# Nanobody edits against a Streptomyces MerR-type domain

A tryptophan on a short strand marks this site on an HTH merR-type domain-containing protein from Streptomyces, with helical glutamates, arginines and a tyrosine nearby. The binder is a nanobody. All structures and binding effects described here are computed, and none is measured.

Target sequence: MSDPEPTTWTIAEVAEYIGAASTDSARRTLSRWGVRATGREPGRGGASLYDREQVRTAKAARPGRGARSDLKKT

Starting nanobody: QVQLVESGGGLVQAGGSLRLSCAASGITGLLLNMAWYRQDPGKQRALVARINFDGRTYYDDSVKGRFTISRDNAKNTVHLQMNSLKPEDTAVYYCNAFEISTDRDYWGQGTQVTVSS

Folding the sequences together gives this model.
């Protein structure tokens, strides 16, 4: 049994993907969406890594998911 | 939609070199990253090398020092220079690109690399 290799993005790739002005802004956005880093690039100075599918799913589901505080409805 | 066309695969003796190329067309937005994956007989596809729009690269440990990925953003091409090839490098190699505007991965049809001992 083996999992498929996960596709990951660095915080810089995430920033570009979501249109954030900076990696700090991207981190704050991911925090609001409930998306956490899954690791770091190997080697010195490795950037935080994120599961690409989690980022994409969070972005796509933004208004209807719990990544941010939903105002009550039903 | 984005189409990816690989070239440069083939049969080569161990210790030899190949250069894979992949040309992207039909692009409507930024290709955030481009990559080469391989599929070994009987296994799932695995990342070999990836290069971001800004040129940062990532290599599987098994190919570090032997393979070099590069991209030409003006032509939207990606290359994989494969040196010191070994029989274990035998696989189908797939070009991959992620386009932000369509939020999609795109894949080439694959190119066979066969390294004989």

Residues are numbered sequentially along each chain, not by an antibody scheme. Edits are always in the binder, and each candidate is built on and compared with the running best, initially the starting nanobody.

## Leu30Lys/Asp105Tyr

Leu30 in CDR1 lies against target Glu16, and Asp105 in CDR3 forms a salt bridge with target Arg52. With both replaced, the modelled interface deteriorates. Lys30 pairs with Glu16, and Tyr105 meets target Glu5, Pro6, Trp9 and Arg52. However, the pose shifts and binder Phe98 loses contact with target Arg52 and Arg56, which may outweigh the gains.

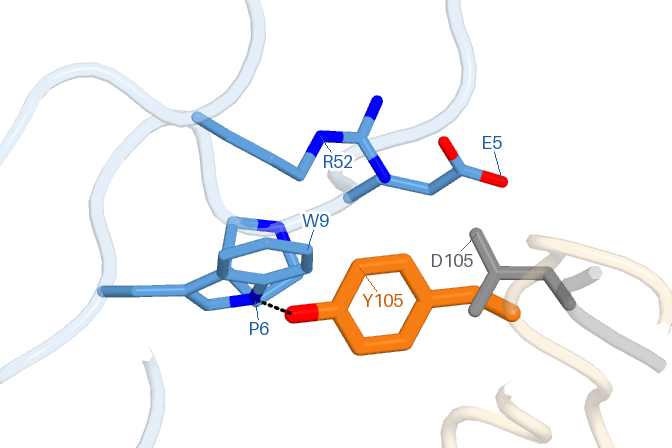
Asp105Tyr, with the old side chain gray, the new one orange, and target Glu5, Pro6, Trp9 and Arg52 blue. Throughout, dashed lines are the polar contacts of just the one model drawn; the text counts only contacts that most of the models share.

## Phe98Ala/Asp105Tyr

Phe98 in CDR3 packs against target Trp9, Tyr17, Arg52 and Arg56, while Asp105 pairs with that Arg52. The modelled interface deteriorates sharply, and no reliable pose emerges. Alanine probably leaves the ring's space unfilled, though the edits act together.

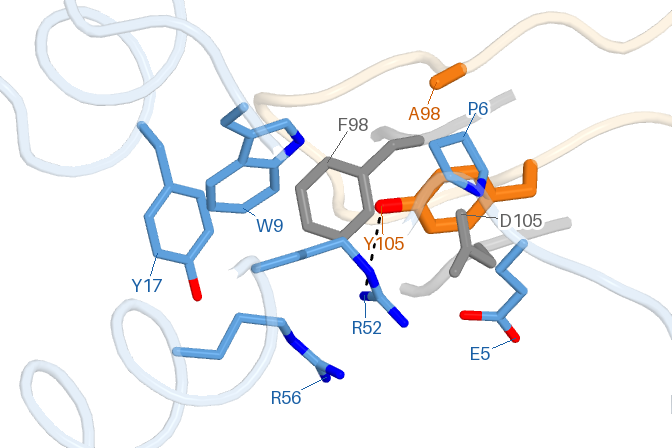
Phe98Ala/Asp105Tyr near target Trp9, Tyr17, Arg52 and Arg56.

## Tyr58Ile/Arg104Glu

Tyr58 in CDR2 grazes target Glu41, and Arg104 in CDR3 has no lasting partner. This pair makes the modelled interface deteriorate. Ile58 rests on Glu41 and Glu104 stays free, so the contacts offer no clear explanation.

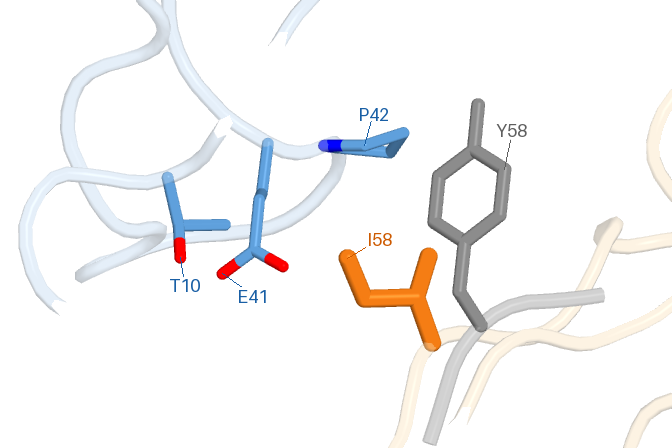
Tyr58Ile near target Thr10, Glu41 and Pro42.

## Phe98Leu/Ile100Thr

Phe98 lies among the target's aromatic residues and arginines, and Ile100 covers target Glu16 and Tyr17. Here the modelled interface deteriorates greatly, leaving the binder's placement uncertain. Both replacements are smaller, so lost nonpolar packing is a plausible cause.

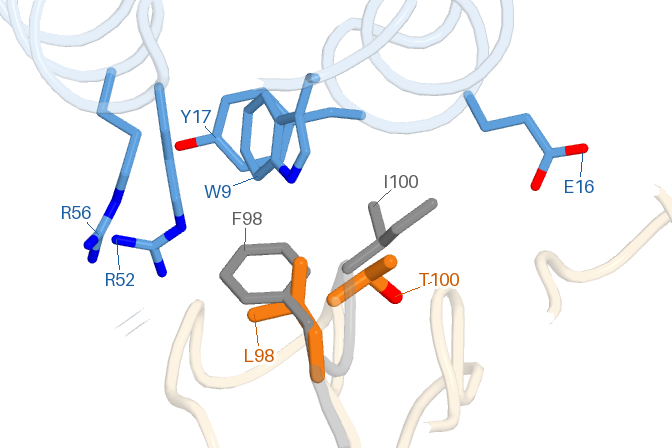
Phe98Leu/Ile100Thr near target Trp9, Glu16, Tyr17, Arg52 and Arg56.

## Asp105Tyr

This edit alone replaces the aspartate paired with target Arg52. The modelled interface deteriorates, with no dependable pose. In this background, Arg52 appears to need the acidic partner it has lost.

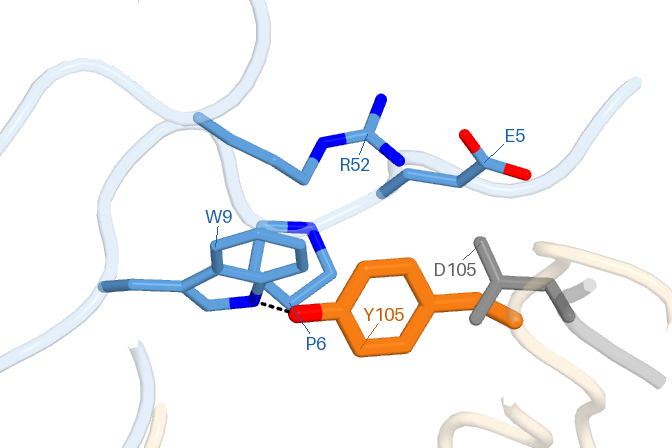
Asp105Tyr near target Glu5, Pro6, Trp9 and Arg52.

## Asn52Met

Asn52 in CDR2 sits against target Glu13. With methionine there, the modelled interface deteriorates and the docking becomes uncertain. The longer, nonpolar side chain may fit poorly in the starting arrangement.

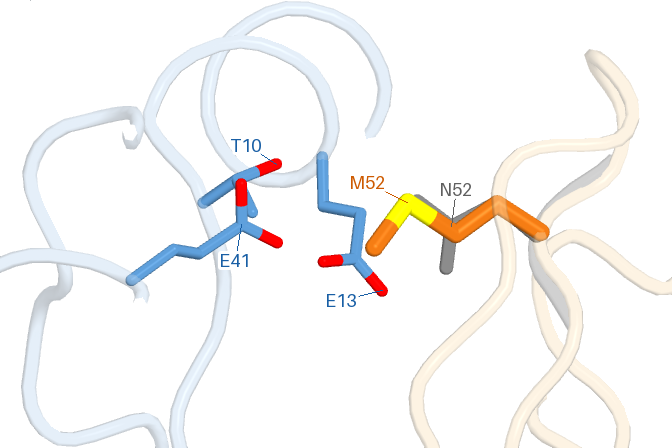
Asn52Met laid onto the earlier design's pose, near target Thr10, Glu13 and Glu41.

## Ile100Trp

Ile100 rests on the target helix at Glu16 and Tyr17. The modelled interface deteriorates markedly, and no convincing complex forms. An indole ring is probably too bulky for this spot.

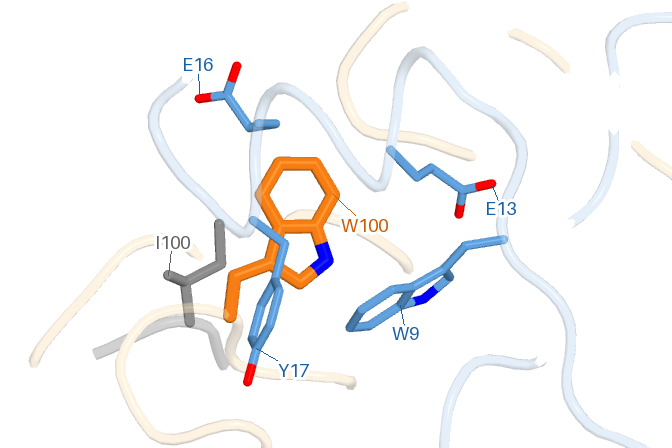
Ile100Trp laid onto the earlier design's pose, near target Trp9, Glu13, Glu16 and Tyr17.

## Arg50Gln/Asp105Gly

Arg50 in CDR2 hydrogen-bonds to the backbone of target Thr8 and pairs with target Glu13, while Asp105 pairs with target Arg52. The modelled interface deteriorates severely, without a settled pose. Removing both salt bridges at once may be responsible.

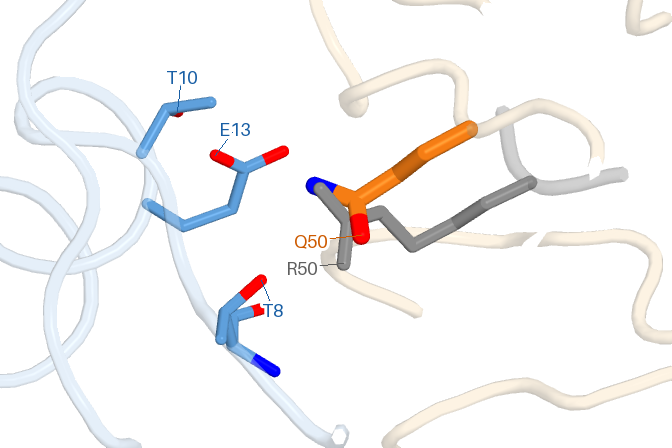
Arg50Gln near target Thr8, Thr10 and Glu13.

## Asp103His/Asp105Ser

Asp103 in CDR3 hydrogen-bonds to target Tyr17 and forms a salt bridge with target Arg56, and Asp105 engages target Arg52. The modelled interface deteriorates steeply, and no pose can be trusted. The likely reason is that both arginines lose their counter-charges.

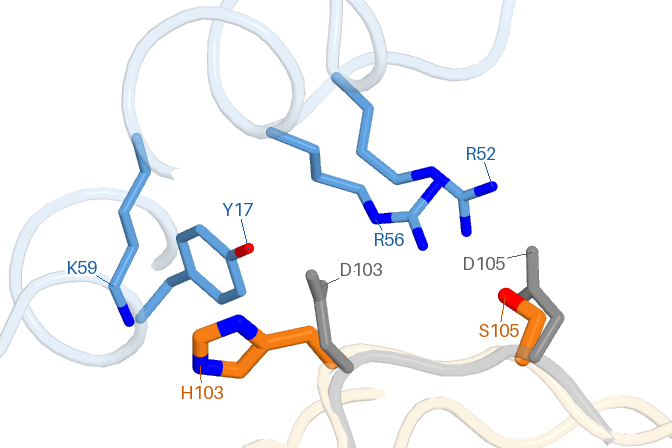
Asp103His/Asp105Ser laid onto the earlier design's pose, near target Tyr17, Arg52, Arg56 and Lys59.

## Asp54Arg/Tyr58Trp

In CDR2, Asp54 makes no persistent contact and Tyr58 only brushes target Glu41. The modelled interface improves, and this candidate becomes the running best. Arg54 has no steady partner, Trp58 just reaches target Asp3, and the pose shifts, costing binder Asn33 its hydrogen bond to target Glu13. These contacts do not explain the gain, although added positive charge may suit the nearby glutamates.

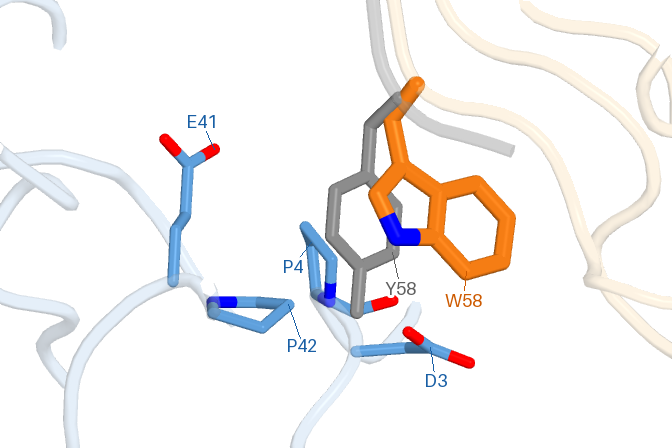
Tyr58Trp near target Asp3, Pro4, Glu41 and Pro42.

## Leu30Lys/Asn52Met

Leu30 leans on target Glu16, and Asn52 now hydrogen-bonds to target Glu13 as well as packing against it. The modelled interface improves, and both edits are kept. Lys30 only skims Glu16, while Met52 lies on Glu13. In another shift of pose, binder Arg50 gives up its salt bridge to Glu13 and, with framework Leu47, settles on target Pro6. Each edit earlier appeared in a losing candidate, so the benefit probably depends on their pairing or on the altered CDR2.

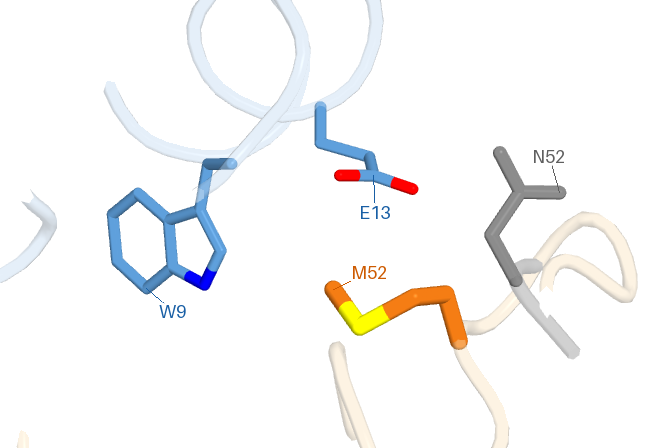
Asn52Met near target Trp9 and Glu13.

## Asn33Glu

Asn33 in CDR1 is by now in only faint contact with target Trp9 and Arg52. With glutamate, the modelled interface improves, giving a new running best. Glu33 hydrogen-bonds to Trp9 and forms a salt bridge with Arg52. Its extra length and negative charge apparently let it serve both.

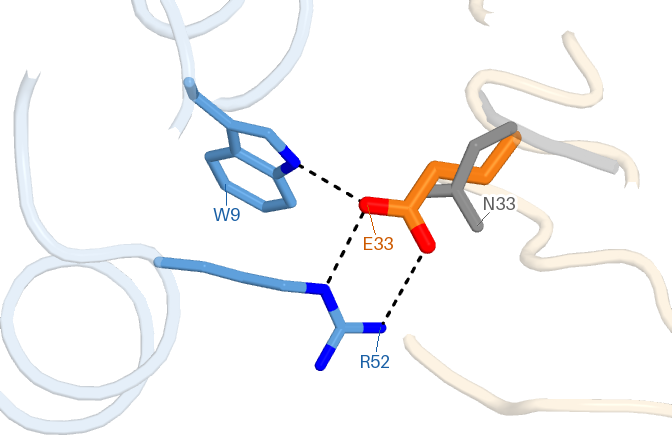
Asn33Glu near target Trp9 and Arg52.

## Leu32Ala/Phe98Met

Leu32 in CDR1 packs against target Trp9 and Glu16, and Phe98 against target Trp9, Tyr17 and Arg56. The modelled interface deteriorates heavily. Ala32 falls out of contact, Met98 keeps the ring's neighbours, and binder Asp105 switches from target Arg52 to target Arg56. Thinner packing around Trp9 is a likely cause, but neither edit is isolated.

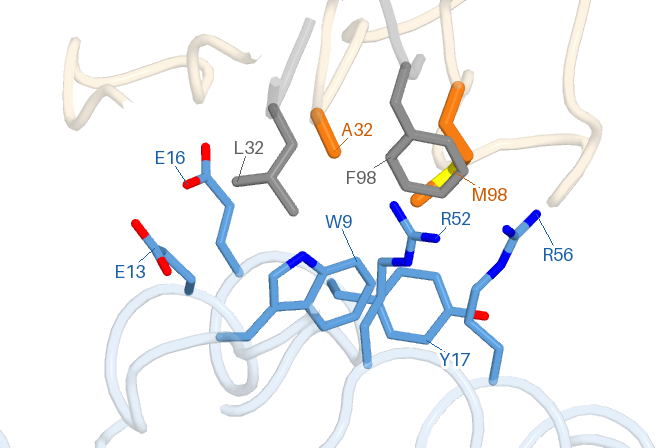
Leu32Ala/Phe98Met near target Trp9, Glu13, Glu16, Tyr17, Arg52 and Arg56.

## Arg50Gln

Arg50 lies on target Pro6 and hydrogen-bonds to the backbone of target Thr8. The modelled interface is essentially unchanged, and arginine stays. Gln50 bonds to the Pro6 backbone instead, suggesting that a neutral hydrogen-bond donor suffices in this pose.

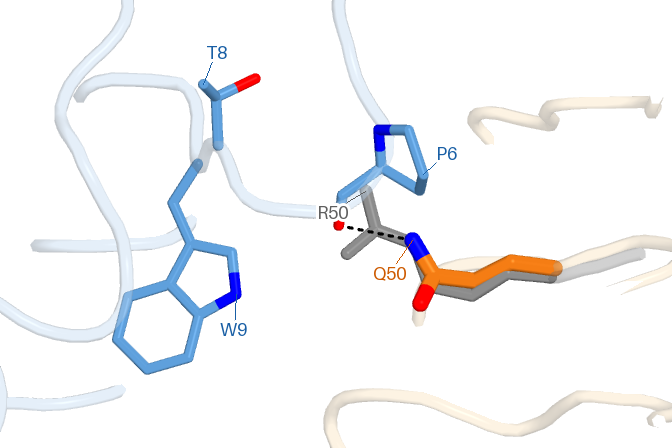
Arg50Gln near target Pro6, Thr8 and Trp9.

## Asp105Tyr with Glu33 present

Asp105 still forms a salt bridge with target Arg52. This time the modelled interface improves, and tyrosine is carried forward. Tyr105 hydrogen-bonds to Arg52 and packs against both it and target Arg56. Binder Glu33 now supplies the counter-charge, which probably frees position 105 for a ring, though the pose has also changed since the earlier attempts.

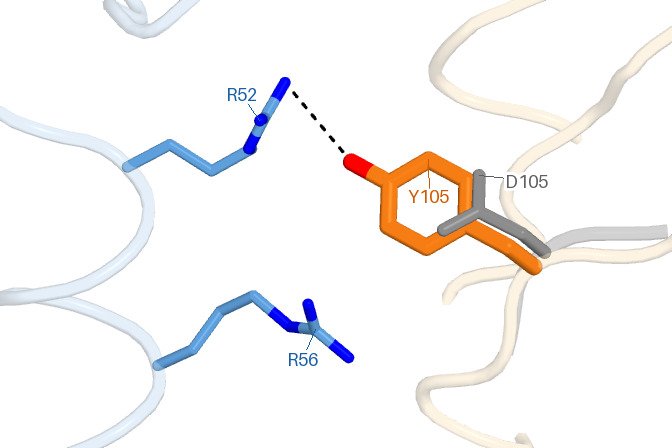
Asp105Tyr near target Arg52 and Arg56.

## Arg54Lys

Arg54 has come to rest on target Glu16, forming a salt bridge. The modelled interface holds about level, and the running best stands. Lys54 keeps the packing without the bridge, so that particular bond seems dispensable.

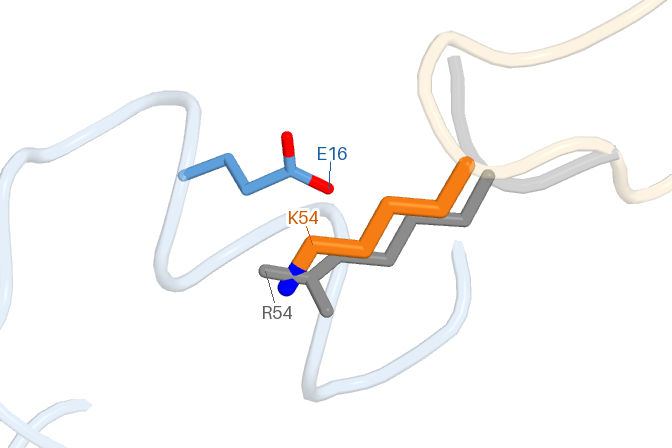
Arg54Lys near target Glu16.

## Met52Asn/Trp58Tyr

Met52 contacts target Glu13, and Trp58 now lies on target Pro6. When both revert, the modelled interface deteriorates substantially. Asn52 still meets Glu13, but Tyr58 loses contact and the pose moves. Binder Leu47 leaves Pro6, and Glu33 loses its bridge to target Arg52 and nears the like-charged Glu13. The larger residues together appear to hold the pose that Glu33 needs.

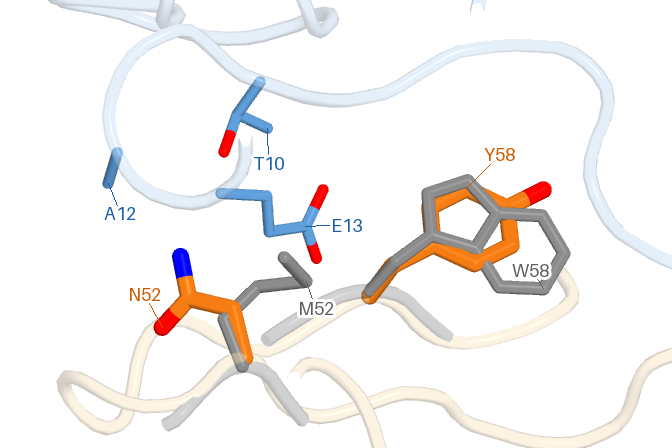
Met52Asn/Trp58Tyr with the old binder laid onto the new pose, near target Thr10, Ala12 and Glu13.

## What the predictions favor

The best design carries Leu30Lys/Asn33Glu/Asn52Met/Asp54Arg/Tyr58Trp/Asp105Tyr. Its modelled interface is confidently placed and greatly improved over the start.

Final nanobody: QVQLVESGGGLVQAGGSLRLSCAASGITGKLLEMAWYRQDPGKQRALVARIMFRGRTWYDDSVKGRFTISRDNAKNTVHLQMNSLKPEDTAVYYCNAFEISTDRYYWGQGTQVTVSS

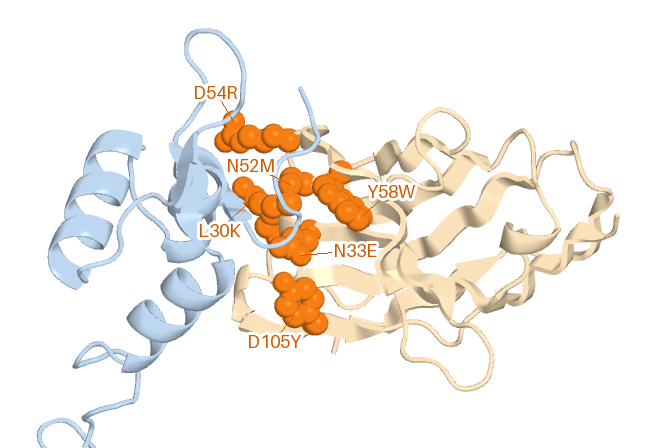
The final complex, with the target pale blue, the binder pale orange and side chains that differ from the start as orange spheres.

Around target Trp9 and Tyr17, the predictions favor close nonpolar packing from binder Leu32, Phe98 and Ile100. Target Arg52 and Arg56 each want an acidic partner, supplied by binder Glu33 and Asp103. With those in place, a tyrosine at binder position 105 can lie across both arginines.

On the acidic side, binder Lys30 and Arg54 pair with target Glu16, while binder Met52 and Arg56 meet target Glu13. Target Pro6 takes packing from binder Leu47 and Trp58, and the nearby backbone accepts a hydrogen bond from position 50. There is some latitude at binder positions 50 (arginine or glutamine) and 54 (arginine or lysine).

The predictions argue against shrinking the nonpolar core, putting tryptophan at binder position 100, leaving either target arginine without a counter-charge, and reverting Met52 and Trp58 together.